Designing a minibinder against a pyridoxamine 5'-phosphate oxidase family protein

This site asks a binder to cover greasy surface while satisfying charges of both signs. The target, a pyridoxamine 5'-phosphate oxidase family protein from Anaerolineae, presents a hydrophobic patch of leucine, methionine and aromatic side chains, along with an acidic region and an arginine-bearing one. Burying nonpolar surface is generally favorable, but charged groups need suitable partners to repay the loss of water.

Target sequence: MGESLTKMRRKDREITNKDWIIALLNRADYGVLATCKDGQVFTVARNFVYDAEKHAVYFHGARQGRTFEQAEAGTKANLNVSEIGEWLLAKRAMNFGVTYKGVVIFGTLSVVDDVAEAKRGLQLLMDKHFPNLRPNADYEAITDNDLKVTAVIRMDIDSWSGKEKKD

The starting binder is a helical protein of 81 residues: SLTYREFKERLFRALRERGHDIAIAFFVLDPFVWQEIRQNVLRDHEESGAGEPLTDEELEEEAYRRVARAYGFKSLEELLR

Predicted starting complex, target first:
Amino acid sequence: MGESLTKMRRKDREITNKDWIIALLNRADYGVLATCKDGQVFTVARNFVYDAEKHAVYFHGARQGRTFEQAEAGTKANLNVSEIGEWLLAKRAMNFGVTYKGVVIFGTLSVVDDVAEAKRGLQLLMDKHFPNLRPNADYEAITDNDLKVTAVIRMDIDSWSGKEKKD
Amino acid sequence: SLTYREFKERLFRALRERGHDIAIAFFVLDPFVWQEIRQNVLRDHEESGAGEPLTDEELEEEAYRRVARAYGFKSLEELLR
Repeated sequence: MGESLTKMRRKDREITNKDWIIALLNRADYGVLATCKDGQVFTVARNFVYDAEKHAVYFHGARQGRTFEQAEAGTKANLNVSEIGEWLLAKRAMNFGVTYKGVVIFGTLSVVDDVAEAKRGLQLLMDKHFPNLRPNADYEAITDNDLKVTAVIRMDIDSWSGKEKKD
Repeated sequence: SLTYREFKERLFRALRERGHDIAIAFFVLDPFVWQEIRQNVLRDHEESGAGEPLTDEELEEEAYRRVARAYGFKSLEELLR
């Protein structure tokens, strides 16, 4: 089942190289997180960060709402991250195109209850989006009390794949 | 009524009074979380079978009430003092 979820029809565009996938995840500011409940698909945009040590993705969000409840329930999810490259002109309409890069991740959500892990997840998010700022020098460090007002959600990665169209 | 920016400033002030600081600002009611809350209000209204669409003011007021609960306030009134 997991293999079929990531299998592509155009295998010449498939990217399985870990470093390529990680590079895209590190530079992308947000992705679209998809979950499903009772046959209904839900999507939300989220800032995220990939953690190589845990082979997982961290998000933050409110401690209430559909995404939080689905994370509490341990729901399977999909994260889609895409980049448009160049729009390609041609003389005929059928030959117009676009280059792109994308990563799809299938995984399982959970709420991070461990205080040290949750603070680390938030710190990873800060470091990704504000790489030149330092806690307790440029801003006050994240506290345990801050975890009461923001949730940290982890996606454990079940499988992932990249896709690229160069031309 | 309050704009999203004005409301966020009030929320941040209220959280600061509870001991949360500037680092939390990145994580509190960012535009994506705000978008999700608004979408949930609209969907719940649609599922309720109500005949009339929400006005923008009704949508925002309900979304603010949900924000208050999501960030640990008993009510919107408590958040706004």

Every structure and effect on binding described here is computed rather than measured. Each design is made from and compared with the current lead, initially the starting binder.

1. I22N ranks worse than the starting binder. The binder's I22, in helix 2, has no steady contact with the target, and the mutant cannot be placed reliably, so the contacts do not explain the result.

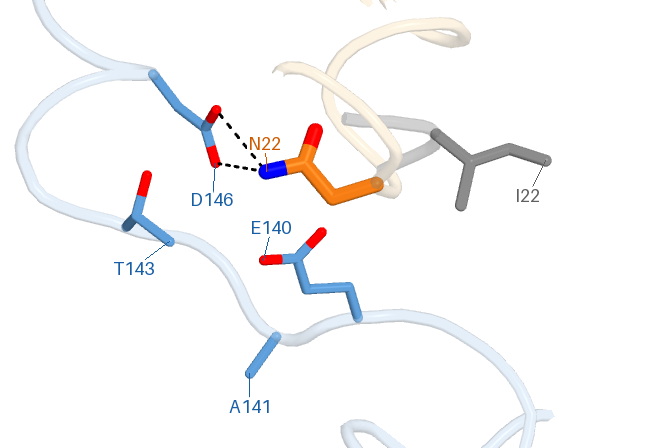
I22N, with the old side chain in gray, the new one in orange, and target residues E140, A141, T143 and D146 in blue. The close-ups each come from a single predicted structure, whose polar contacts are dashed; the text counts only contacts that most of the models share.

2. H20M/R43Y is predicted to diminish binding. The binder's loop residue H20 rests against target N145 and V149 and hydrogen-bonds to D146, while its R43, in helix 3, lies against target F42. Methionine cannot reproduce histidine's hydrogen bonding, but with paired mutations and an uncertain complex, neither can be blamed on this evidence.

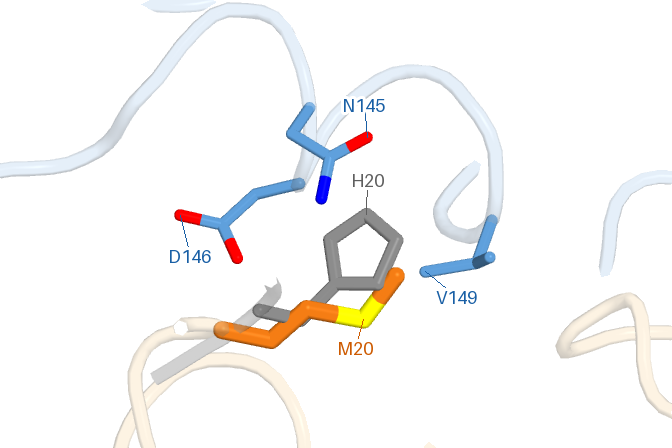
H20M beside target N145, D146 and V149.

3. A23L ranks far lower than the current lead. In helix 2, the binder's A23 sets its methyl group against target Y139. Leucine may be too bulky for that space, although there is no dependable model of the mutant complex to confirm a clash.

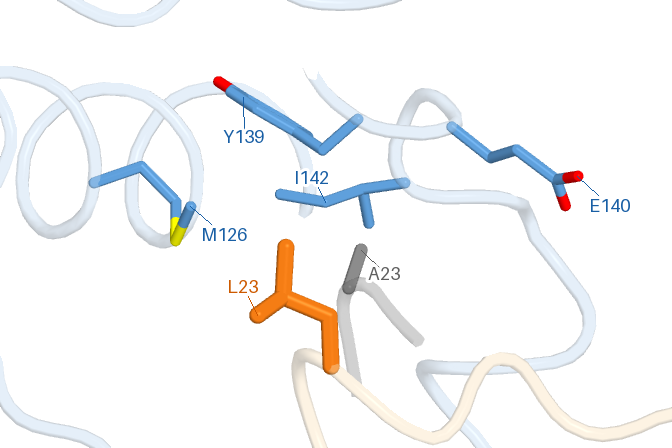
A23L laid onto the earlier design's pose, with target M126, Y139, E140 and I142.

4. H20V is expected to hurt binding greatly, and its bound arrangement is unresolved. Valine could offer nonpolar surface to target V149, but its side chain cannot hydrogen-bond to D146. Both nonpolar replacements of binder H20 appear in lower-ranking designs, suggesting that its polar ring matters.

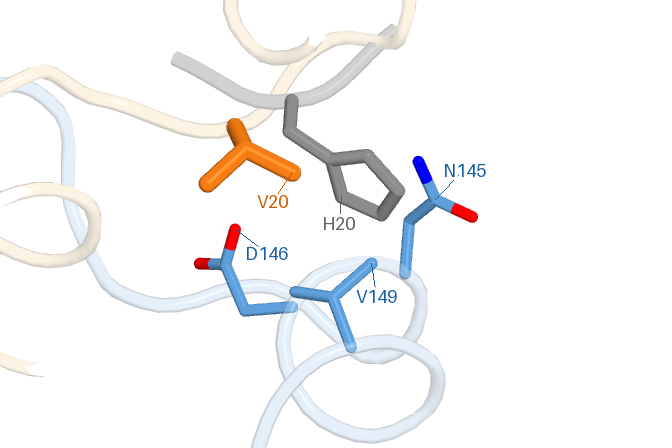
H20V with target N145, D146 and V149.

5. F32Y is predicted to be strongly deleterious. The binder's F32, in helix 3, nestles among target Y30, A45, R46 and N47. Tyrosine adds only a hydroxyl, which may lack room or a hydrogen-bond partner here; the mutant gives no trustworthy pose in which to check.

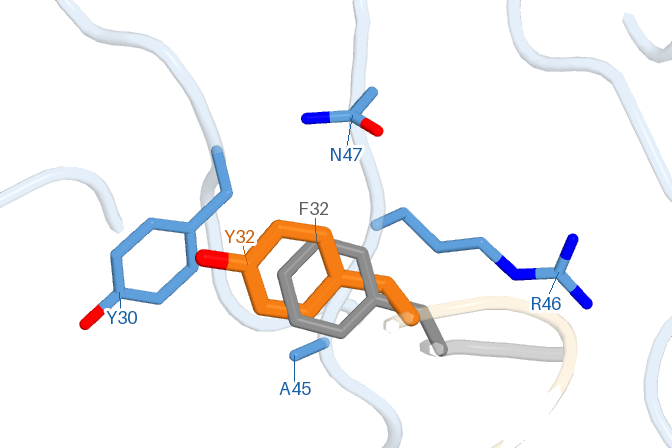
F32Y among target Y30, A45, R46 and N47.

6. F32M ranks far worse, again without a clear placement on the target. Methionine is hydrophobic but flexible, and lacks a flat ring to set against target Y30 and R46. Together with F32Y, this suggests that the site selects for phenylalanine's shape as well as its greasiness.

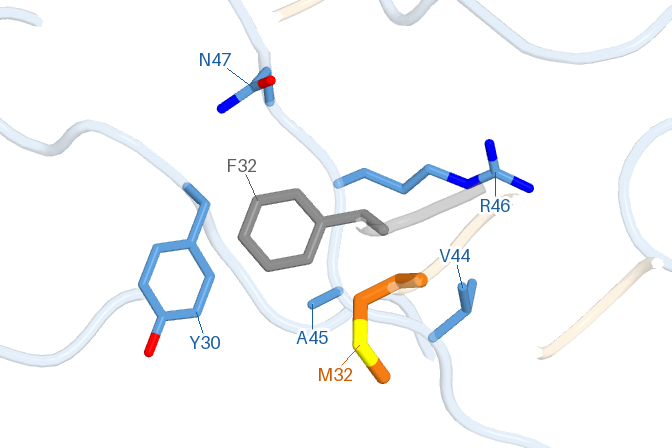
F32M with target Y30, V44, A45, R46 and N47.

7. R43Y is predicted to boost binding and becomes the current lead. The binder's arginine touches target F42 but puts a positive charge near target R66. Tyrosine keeps the F42 contact and also lies against Q40 and R66, plausibly exchanging repulsion for useful packing. In hindsight, H20M is the likelier liability in design 2.

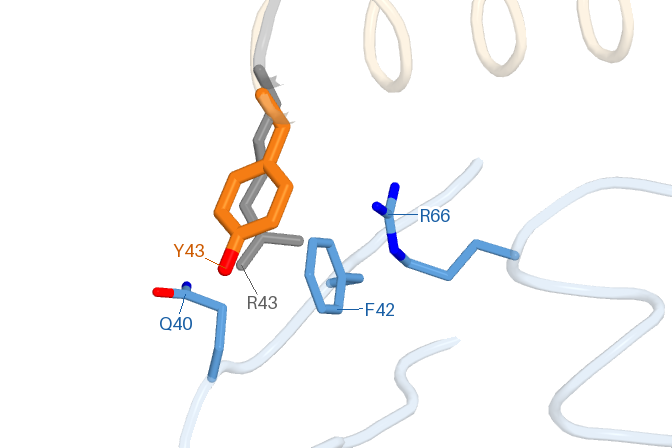
R43Y beside target Q40, F42 and R66.

8. L15D/F32A ranks far below the current lead, and the complex cannot be modelled with confidence. The binder's L15, in helix 1, only grazes target V149, whereas alanine at position 32 removes the ring that meets target Y30, A45, R46 and N47. That loss fits the earlier F32 results, but a charge replacing leucine could also disturb the binder's fold.

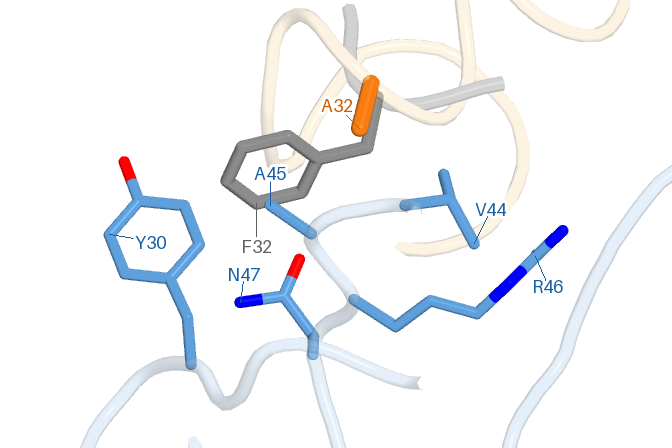
F32A with target Y30, V44, A45, R46 and N47.

9. A23N/D44Y is expected to hurt binding. Binder position 23 trades its contact with target Y139 for one with E140. In helix 3, the binder's D44 gives up a salt bridge to target R66, which the tyrosine merely brushes. Other contacts shift too: binder I24 leaves target D146 and V149, while binder F26 reaches target N47. Either mutation could account for the decline.

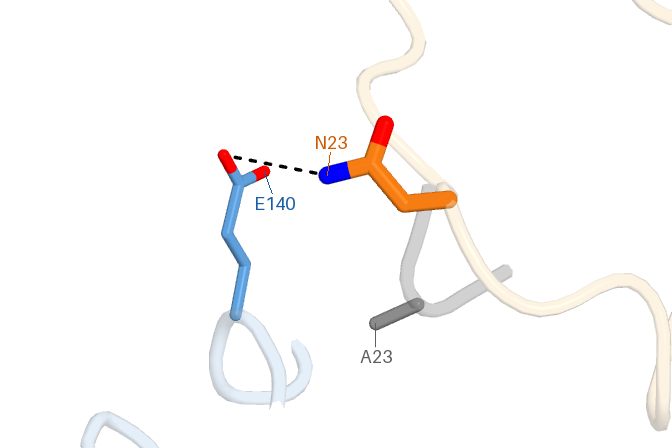
A23N near target E140, with the old binder laid onto the new pose.

10. F26L/R69M is predicted to diminish binding sharply. The binder's F26, in helix 2, covers target M126, H129 and F130, while its R69, in helix 4, has only glancing contact with target Q64. Losing an aromatic ring from the hydrophobic patch is a plausible cause, but the mutations are not separated and the mutant's position is uncertain.

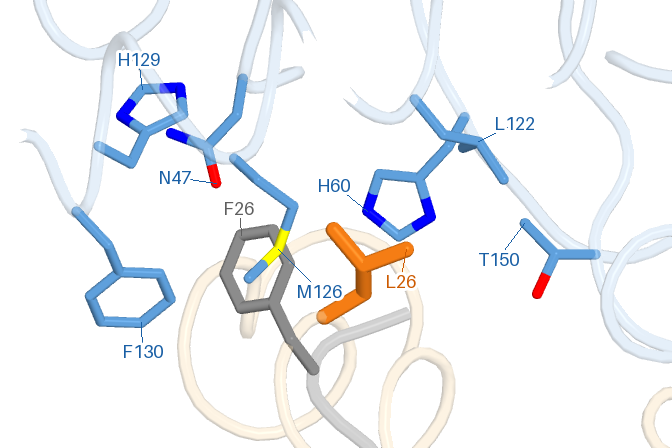
F26L with surrounding target residues, including M126, H129 and F130.

11. D21S ranks higher and joins R43Y in the current lead. The binder's loop aspartate sits close to target E140 and D146, which share its negative charge. Serine is neutral and hydrogen-bonds to D146 through both backbone and side chain. Target E140 also gains a salt bridge with binder R16 and a hydrogen bond with the backbone of binder I22. Removing the repulsion probably lets this segment settle against the acidic region.

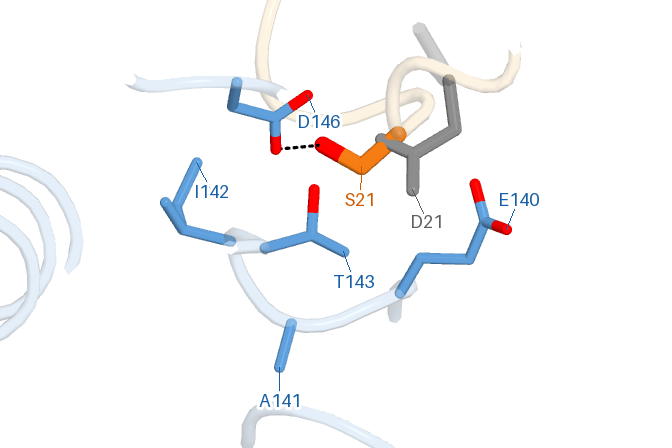
D21S beside target E140, A141, I142, T143 and D146.

12. R16I/Y43H is predicted to be deleterious. Isoleucine in the binder's helix 1 loses the salt bridge to target E140 and finds no steady replacement, and the backbone bond from binder I22 to E140 also disappears. Binder H43 still meets target F42 and R66. The contacts point toward R16I, though a cost from the smaller histidine ring cannot be excluded.

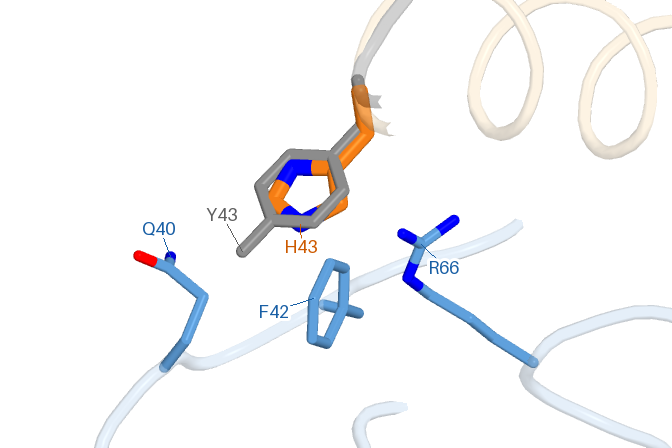
Y43H with target Q40, F42 and R66.

13. F26W is predicted to be roughly neutral, so the current lead keeps F26. Tryptophan retains contact with target M126 and F130 but not H129. Binder I24 also loses target T150, and binder D30 loses a hydrogen bond to target N47. A larger aromatic ring seems tolerated without offering a net gain.

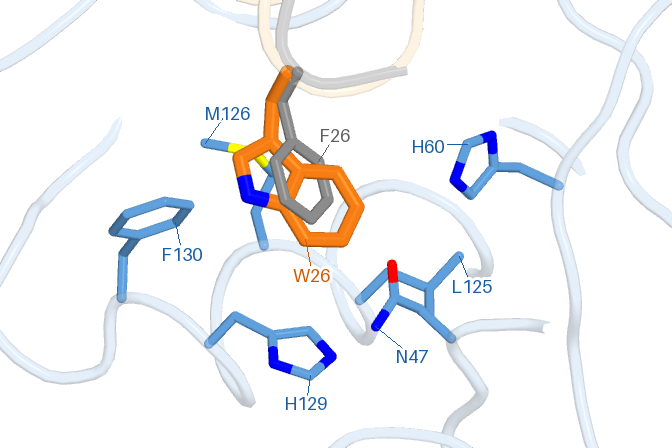
F26W among target N47, H60, L125, M126, H129 and F130.

14. Y43F ranks about level with the current lead and is not carried forward. Phenylalanine lies against target F42 and R66 just as tyrosine does. Because only the hydroxyl is removed, the comparison suggests that this group contributes little at binder position 43.

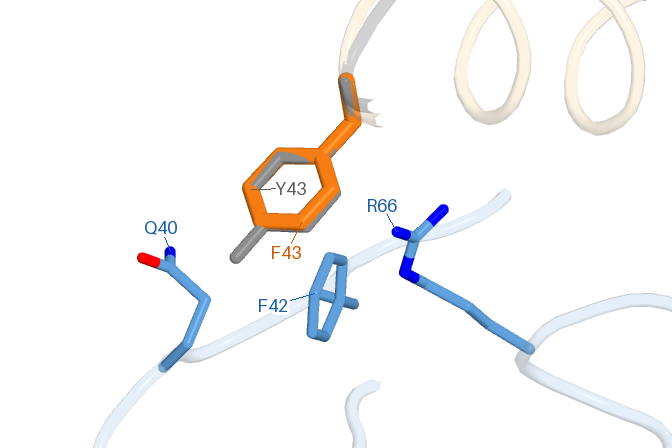
Y43F beside target Q40, F42 and R66.

15. S21F ranks lower. Phenylalanine keeps the backbone hydrogen bond to target D146 and leans on E140, but cannot make serine's side-chain bond. Hydrogen bonds from binder H20 to target D146 and from binder I22 to target E140 are also lost. New contacts, including a backbone bond from binder G19 to target N145, apparently fail to compensate for the disrupted polar network.

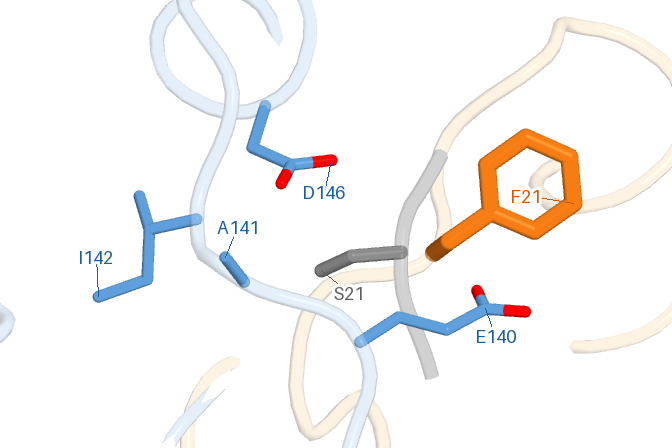
S21F with target E140, A141, I142 and D146.

16. I22N/E36D is expected to help binding, and both mutations enter the current lead. Binder N22 keeps the backbone hydrogen bond to target E140, while its side chain now rests against that residue and bonds to its backbone. In helix 3, the binder's shorter D36 preserves the contact with target V44, the salt bridge with R46 and a hydrogen bond to T67, but loses the bond to the T67 backbone. Elsewhere, binder F26 gains target Y139, while binder I24 loses target V149 and T150. I22N alone ranks worse in design 1, so its effect may depend on neighbors such as binder S21, or E36D may supply the gain. Neither mutation can take sole credit.

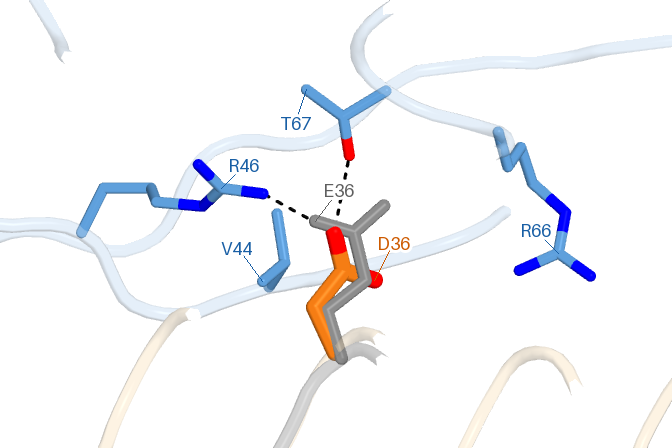
E36D beside target V44, R46, R66 and T67.

The best design overall is design 16, which carries D21S/I22N/E36D/R43Y, ranks far better than the starting binder and has a confidently predicted interface.

Final sequence: SLTYREFKERLFRALRERGHSNAIAFFVLDPFVWQDIRQNVLYDHEESGAGEPLTDEELEEEAYRRVARAYGFKSLEELLR

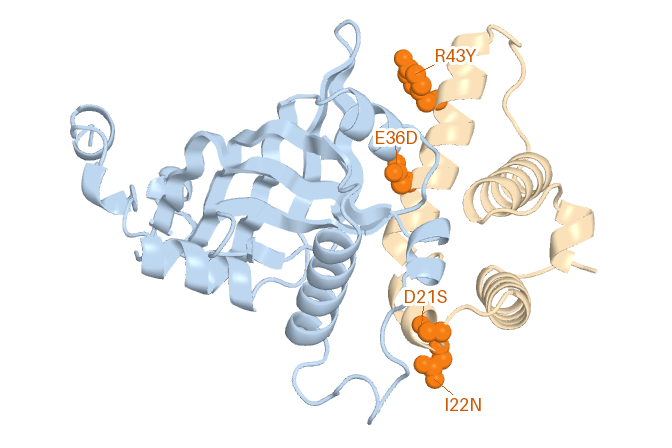
The whole final complex, with the target in pale blue, the binder in pale orange and the side chains that differ from the start as orange spheres.

The predictions favor a binder anchored by aromatic side chains. Binder position 32 prefers phenylalanine against target Y30, A45, R46 and N47. Position 26 accepts phenylalanine or tryptophan over target M126 and F130, and position 43 accepts tyrosine or phenylalanine against target F42 and R66. The binder's F27 sits among target H60, L122, L125, M126, I142 and T150, although no mutation tests its importance. A small alanine appears to suit binder position 23, next to target Y139.

Around these anchors, the predictions favor polar groups matched to the local charge. Facing target E140, N145 and D146, the best binder offers R16 for a salt bridge and H20, S21 and N22 for hydrogen bonds. Facing target R46 and R66, it offers an acid at position 36 and the hydrogen-bonding N40. The predictions argue against like charges across the interface, as with an acid at binder position 21 or arginine at 43. They also disfavor nonpolar replacements at 20, bulky side chains at 21 or 23, and even conservative changes to F32.